# Side-chain replacements in a minibinder against a Mesorhizobium DUF1488 protein

A phenylalanine on a short helical stretch lay at the centre of the site on the target, a DUF1488 domain-containing protein from Mesorhizobium. Around it were hydrophobic strand residues and loops bearing charged side chains. All structures and outcomes described here were predicted computationally, and none was verified by experiment.

Target sequence: MARIAYCTTIRDELLNIDVLPDFECEVVVSVERDGYIAIDAVYRDGKSLAFGTEFTKSVAADVANHAEIDLNTPGNFYREQALAKEAA

Starting binder, 77 residues: NNPYAIFASALQEILKNVKDKKEKKEFLKELLKEMVADLFKELEKEDEIDEEEKKEIEKVIDESYKIYKEIKKIIAQ

Co-folded model of the target and the binder:
């Protein structure tokens, strides 16, 4: 498992607005046997977003979805970081 | 006293005076962006206070998030 710094813009896709631009966080990832990268947790300032209020759980789900796409996209900056950390 | 009642009253008054549907939606979208930013400011305070005050802030955050969801329904209509 690796913990990497991650930055994404949290959008409300239904309304097409940026609700949290440039949201900085950390994601914990693991590489599965078939090479797929799974998102295990989302943290901000050392605090798990998946544990707490309904609001932070919604943000964590959004971040995890964005990160899962990025980390499984060939050539993506965050993918290369995650693979490098796993190899170390 | 109730933040839901305060937001609902202000929203109703604003919607009453705005006749252009597109203008109403743009105003409400901007309000939602400000509410989300404010919610995260409240979360940052949790590290500076005791557990009882932390729970009260979390309650305010969840209540504000309910208002966010109601406004979103209005925009989607």

The binder's second and third helices surrounded that phenylalanine, target Phe55. Each mutant was made from the best design so far and compared with it, and every replacement refers to a binder position.

## The hydrophobic centre and its rim

The F40M mutant ranked higher than the starting design. On the binder's second helix, Phe40 had packed against target Leu20, Phe23, Arg44, Phe55 and Val59, whereas Met40 touched Leu20, Phe23 and Phe55. A flexible chain may have fitted this hydrophobic patch more comfortably than a rigid ring. F40M was carried forward.

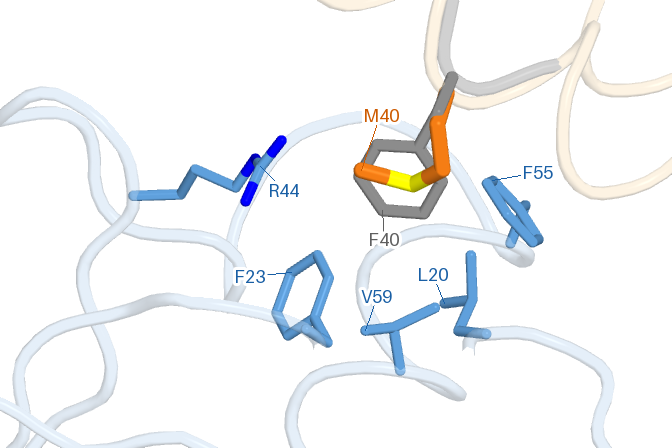
F40M (old side chain gray, new orange) with target Leu20, Phe23, Arg44, Phe55 and Val59 (blue). Here and below, any dashes link polar atoms that lie close in one sampled model; only those that persist from model to model count as bonds in the text.

E58S/Y65F, on the third helix, left the ranking about the same. Ser58 only grazed target Thr53, against which Glu58 had packed. Phe65 stayed against target Glu54 and Phe55 and, lacking the hydroxyl, traded a hydrogen bond to Ser58 for packing. Neither replacement was kept.

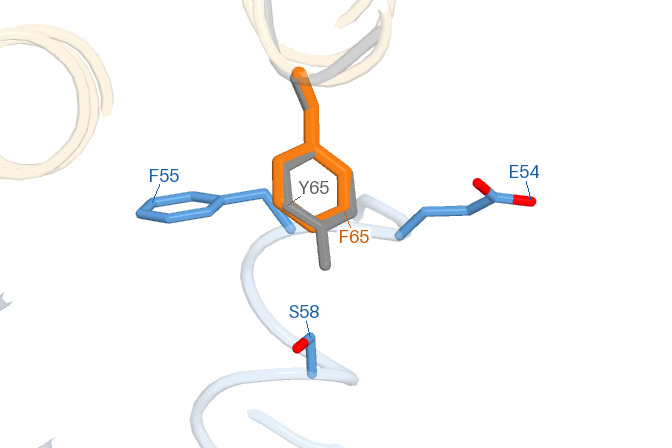
Y65F with target Glu54, Phe55 and Ser58.

Predicted binding was weaker for M40F/E46D. Met40 had lain in the hydrophobic patch and Glu46 had formed a salt bridge with target Lys47, but the mutant could not be docked reliably. The decline agreed with the earlier preference for methionine, although shortening the acid may also have contributed.

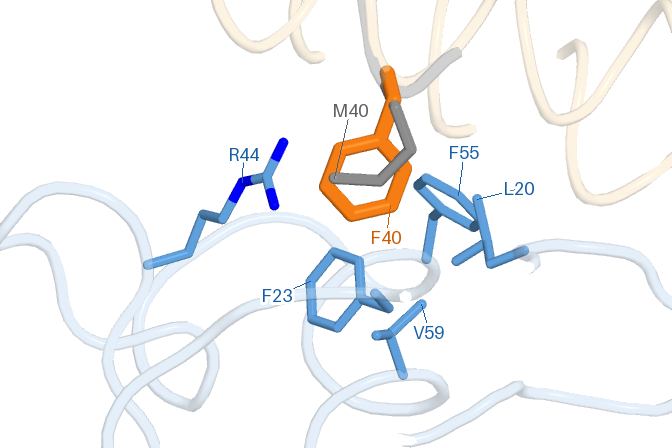
M40F with target Leu20, Phe23, Arg44, Phe55 and Val59.

K33Y/E58S/D62E scored far below the best design so far. Lys33 had packed on target Ile17 and Asp18, Glu58 and Asp62 had rested on Thr53, and Asp62 had hydrogen-bonded to the Glu54 backbone. The mutant's placement was too uncertain to show which change mattered.

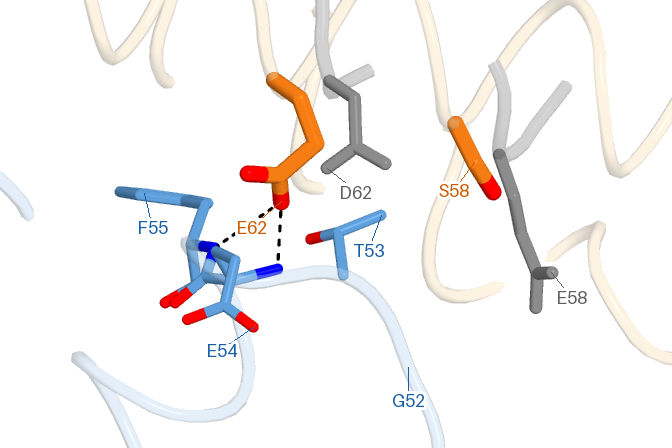
D62E and E58S with target Gly52, Thr53, Glu54 and Phe55.

## The loop around target Arg44

E44Y was predicted to be harmful. Binder Glu44, on the second helix, had formed a salt bridge with target Arg44, while the tyrosine simply packed on Arg44 and Leu49. Packing apparently did not make up for the lost charge pair.

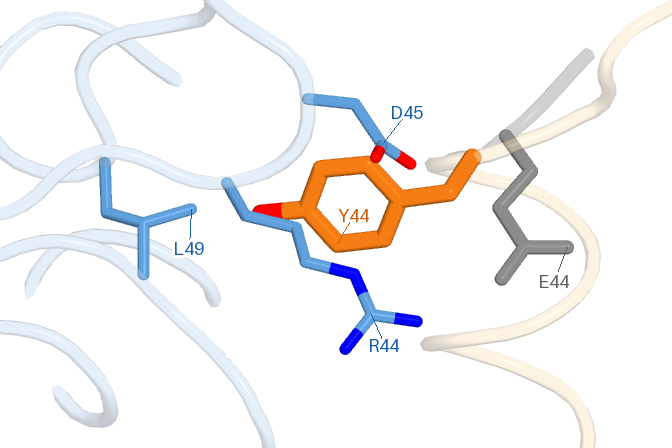
E44Y with target Arg44, Asp45 and Leu49.

E44D was predicted to be helpful. The shorter acid preserved the bridge to target Arg44, although it came near the like-charged Asp45. Elsewhere, binder Asp62 gained a hydrogen bond to the target's Phe55 backbone, and binder Lys54 was no longer close to target Lys47. A small, favorable shift in the binder's seating could explain this. E44D was retained.

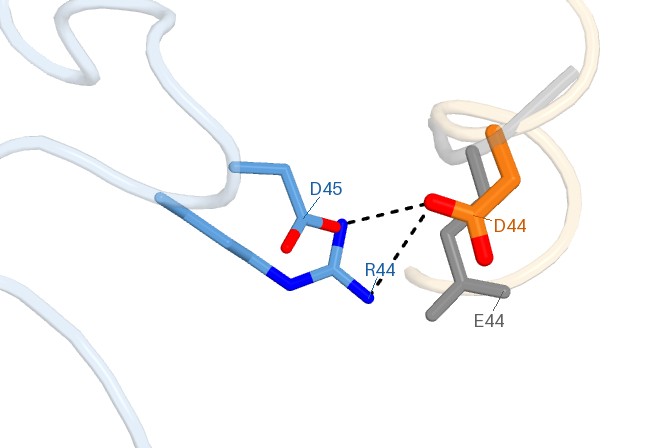
E44D with target Arg44 and Asp45.

## The start of the Phe55 helix

With I57L/Y65F, predicted binding was stronger. Neither residue at binder position 57 touched the target consistently. Phe65 again packed on target Glu54, Phe55 and Ser58 without the tyrosine's hydrogen bond, and binder Ile61 lost contact with Thr53. These contacts did not explain the gain, and neither replacement was tested alone. Both were carried forward.

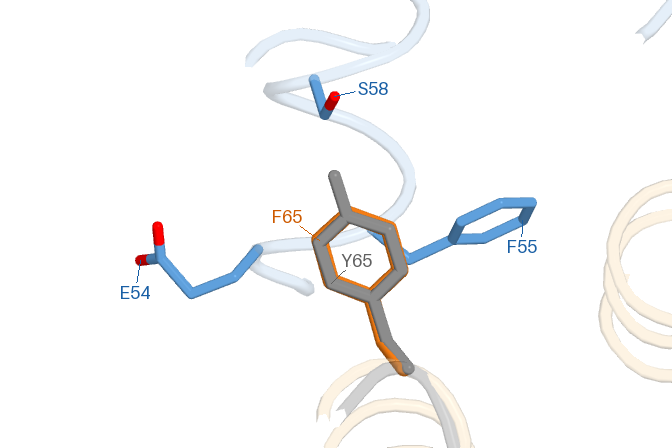
Y65F with target Glu54, Phe55 and Ser58.

The D62E mutant ranked lower. Like Asp62, Glu62 packed on target Thr53 and Glu54 and hydrogen-bonded to the backbone of Glu54 and Phe55. It added a hydrogen bond to Thr53, and salt bridges appeared from binder Glu46 to target Lys47 and from binder Lys69 to Glu54. However, the longer side chain brought its charge close to that of Glu54, and repulsion may have outweighed these additions.

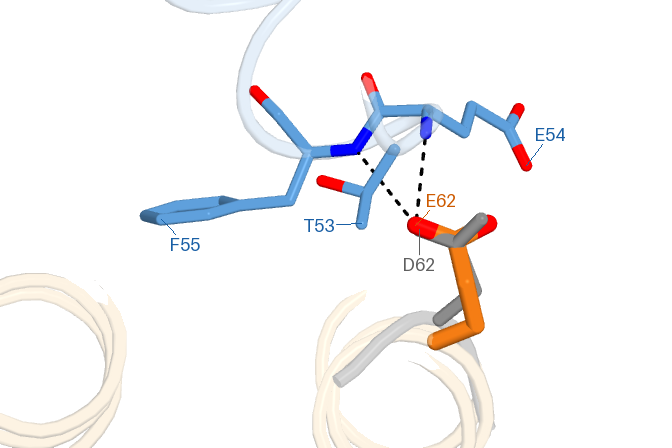
D62E with target Thr53, Glu54 and Phe55.

## The charged loop and the central patch

D44Y/D47E ranked far lower. Tyr44 packed on target Arg44, Asp45 and Lys47 in place of the salt bridge to Arg44. Binder Asp47 had paired with Lys47, but Glu47 made no lasting contact. Losing both charge pairs was the likely cost, despite new packing on target Gly52 and Thr53.

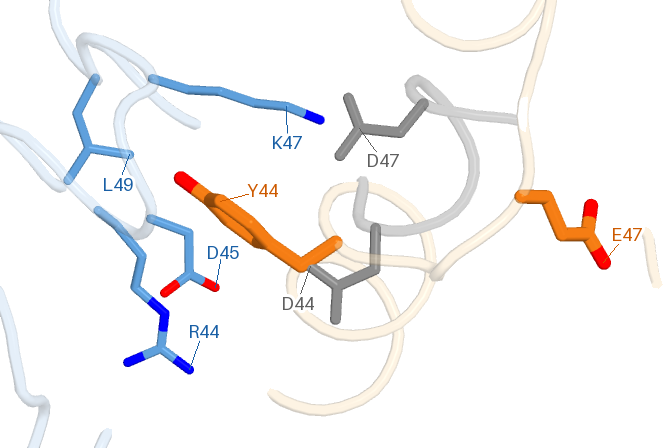
D44Y and D47E with target Arg44, Asp45, Lys47 and Leu49.

For M40Q/E58Y/F65Y, predicted binding was much weaker, and no dependable complex emerged. Met40 and Phe65 had both packed on target Phe55, and Glu58 on Thr53. A polar amide would be expected to suit the hydrophobic patch poorly, but its effect could not be separated from those of the tyrosines.

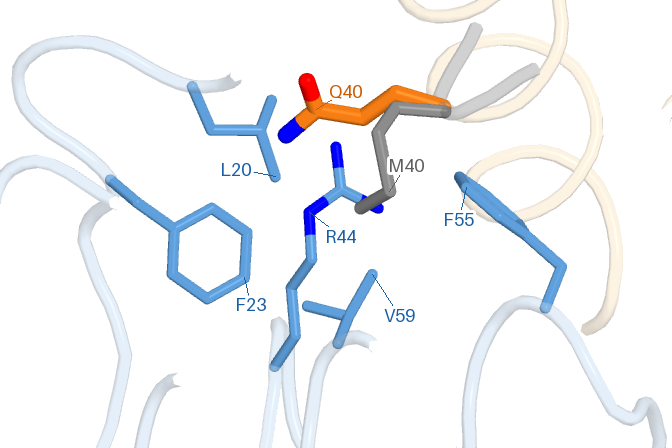
M40Q, laid onto the earlier design's pose, with target Leu20, Phe23, Arg44, Phe55 and Val59.

## From Phe55 to the Leu15 loop

L32A/L43A/A76L scored above the best design so far. Leu32 had packed on target Ile17, and Leu43 on Phe55 and Thr56; the alanines only brushed Ile17 and Thr56. At the end of the third helix, Leu76 reached target Leu14 and Leu15, where Ala76 had made no regular contact. Binder Tyr68 gained a hydrogen bond to target Asp12, Lys72 packed on it, and Ile61 returned to Thr53. New hydrophobic contact and closer seating were both plausible causes, and all three replacements were kept.

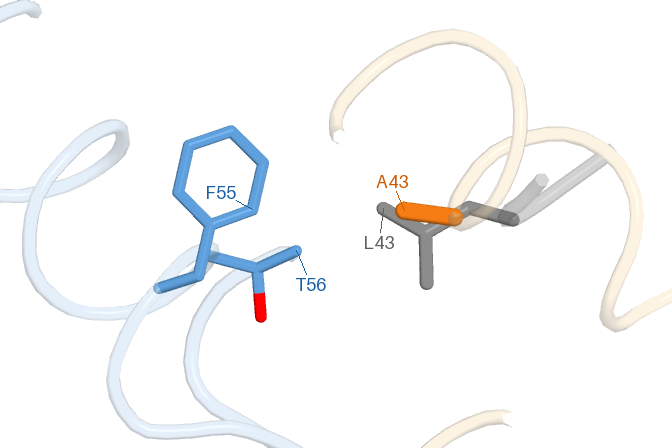
L43A with target Phe55 and Thr56.

Predicted binding was far weaker with K54V/F65E/L76V, whose position on the target was unresolved. Binder Lys54 had held no stable contact, but Phe65 had covered target Glu54, Phe55 and Ser58, and Leu76 had met Leu14 and Leu15. An acid beside Glu54 and a shorter residue at 76 could each have been costly.

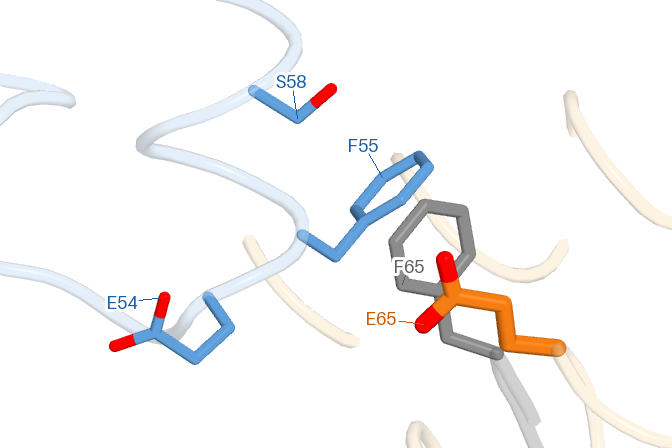
F65E with target Glu54, Phe55 and Ser58.

A32W/K72Y was predicted to be very harmful. Where Ala32 had skimmed target Ile17, tryptophan packed on Asp12, Leu15, Ile17 and Val19. Tyr72 exchanged the lysine's salt bridge to Asp12 for a hydrogen bond and lost Leu14, while binder Tyr68 lost its own bond to Asp12. The bulky rings may have disturbed this polar network.

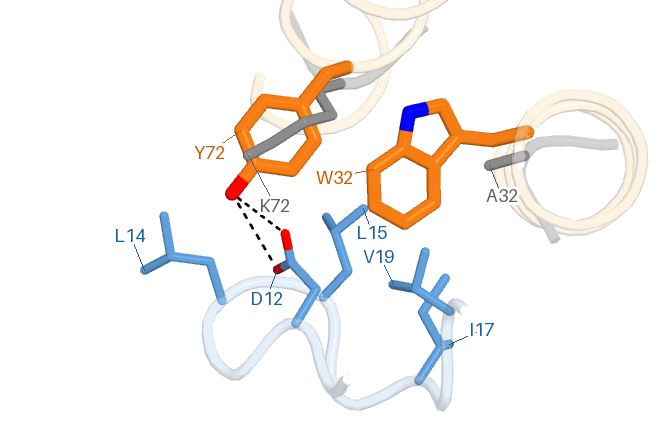
K72Y and A32W with target Asp12, Leu14, Leu15, Ile17 and Val19.

K72L alone ranked lower. Lys72 had laid its chain along target Asp12, Leu14 and Leu15 while pairing its charge with Asp12. Leucine touched only Leu15, and binder Leu76 lost that residue. The position thus seemed to need both reach and positive charge.

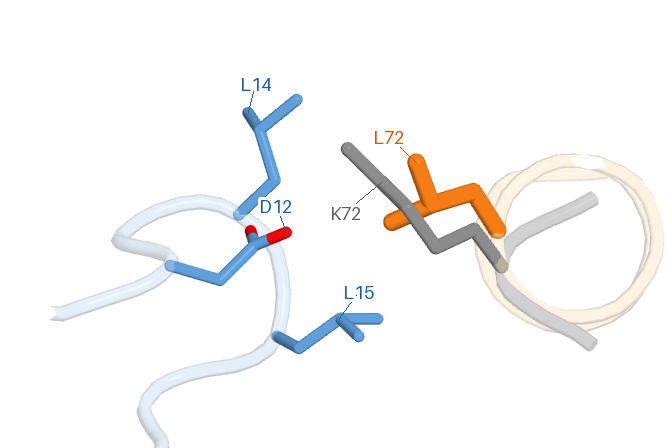
K72L with target Asp12, Leu14 and Leu15.

The A37V/M40L/Y68F mutant scored below the best design so far. Val37, like alanine, scarcely met target Val19 and Leu20, and Leu40 kept the methionine's contacts while adding Arg44. Phe68 could not hydrogen-bond to target Asp12, and binder Lys29 lost its bond to the Leu15 backbone. The missing hydrogen bonds offered one explanation, though a poorer fit of branched leucine remained possible.

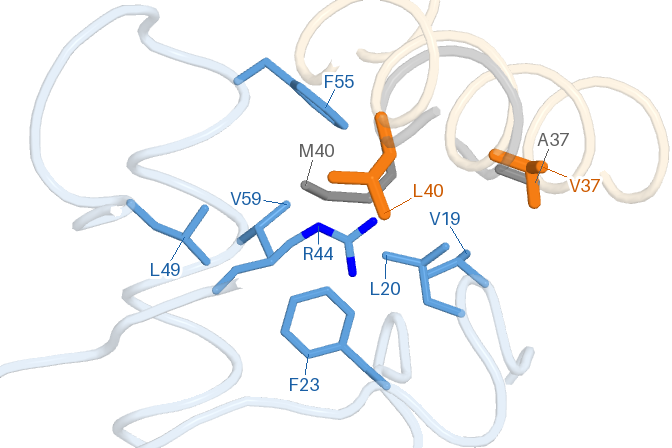
M40L and A37V with target Val19, Leu20, Phe23, Arg44, Leu49, Phe55 and Val59.

## Around target Thr53 and Glu54

K33L/E58F/D62F ranked much lower and yielded no trustworthy arrangement of the chains. Lys33 had packed on target Ile17, Glu58 on Gly52 and Thr53, and Asp62 had bonded to the backbone of Glu54 and Phe55. A phenylalanine side chain cannot accept those bonds, which may have been part of the penalty.

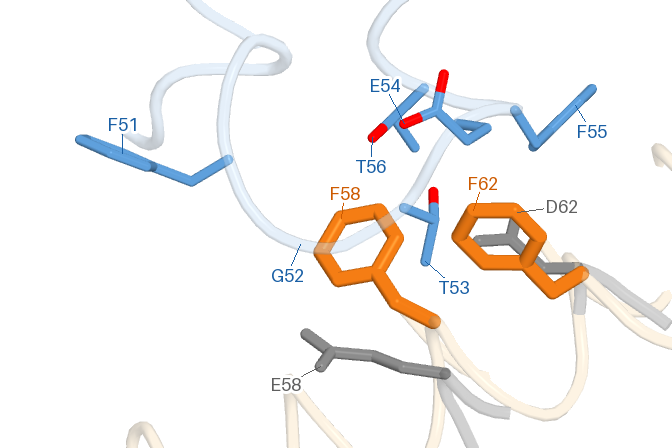
D62F and E58F, laid onto the earlier design's pose, with target Phe51, Gly52, Thr53, Glu54, Phe55 and Thr56.

E46L/F65E/L76G was predicted to be severely harmful, and its docking was uncertain. It removed the acid paired with target Lys47, the ring on Phe55 and the leucine on Leu14 and Leu15. Both mutants containing F65E fared very poorly, but both also altered Leu76, so neither position could be singled out.

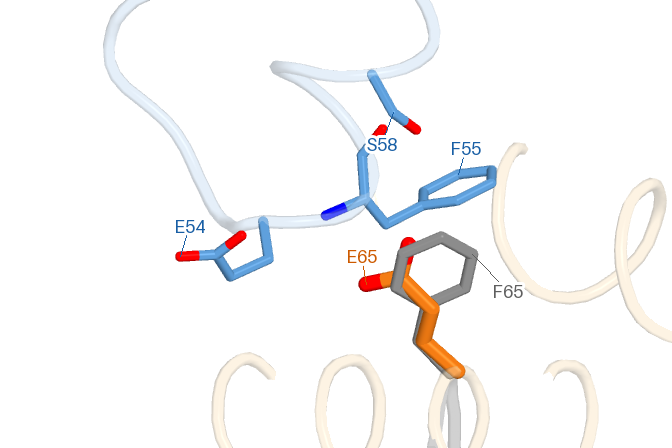
F65E with target Glu54, Phe55 and Ser58.

D62M gave weaker predicted binding. Methionine packed only on target Thr53 and lost the aspartate's hydrogen bonds to the Glu54 and Phe55 backbone. Binder Phe65 left target Ser58, although Lys69 gained a salt bridge to Glu54. Together with D62E, this suggested that the position suited a short acid, able to reach the backbone amides while avoiding the charge of Glu54.

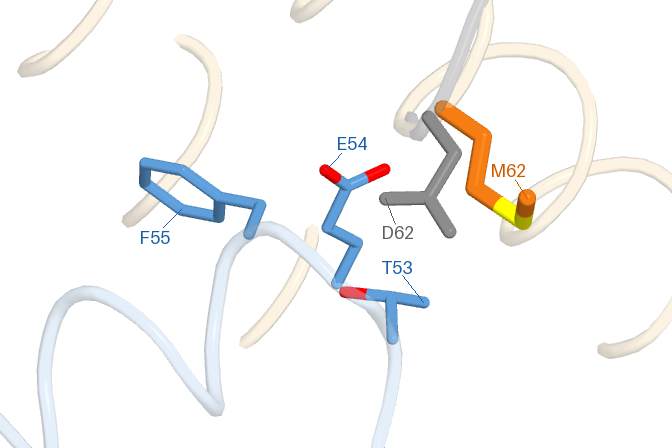
D62M with target Thr53, Glu54 and Phe55.

## What the site favored

The best design overall carried L32A/F40M/L43A/E44D/I57L/Y65F/A76L. It ranked far higher than the starting binder, and its interface was predicted with confidence.

Final sequence: NNPYAIFASALQEILKNVKDKKEKKEFLKELAKEMVADLMKEADKEDEIDEEEKKELEKVIDESFKIYKEIKKIILQ

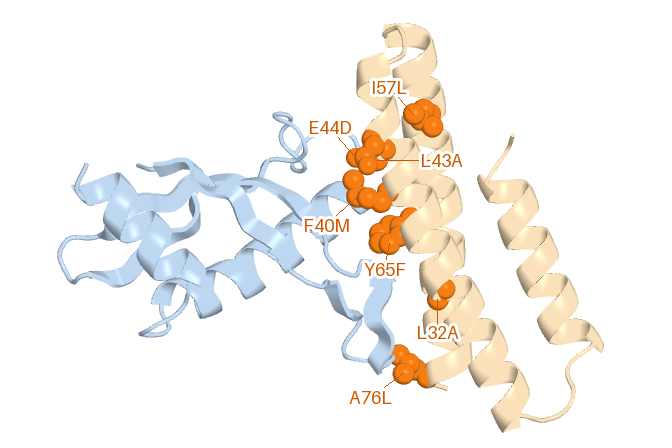
The final complex, with the target pale blue, the binder pale orange and side chains that differ from the start as orange spheres.

The predictions favored a hydrophobic enclosure for target Phe55, built from binder Val36, Leu39, Met40, Ile61 and Phe65, with methionine preferred to phenylalanine at 40. Binder Lys29 and Lys33 lay on target Ile17, and Ile75 and Leu76 extended the nonpolar contact to the Leu15 loop. Support for Phe65, Leu76 and the alanines at 32 and 43 came only from combined replacements.

Around this core, the predictions favored matched polar groups: binder Asp44 for target Arg44, acids at 46 and 47 for Lys47, Asp62 for the backbone of Glu54 and Phe55, and Tyr68 and Lys72 for Asp12. They disfavored uncharged replacements at 44, 62 and 72 and a longer acid at 62. Less certainly, they argued against a polar residue at 40, an acid at 65 and a bulky ring at 32.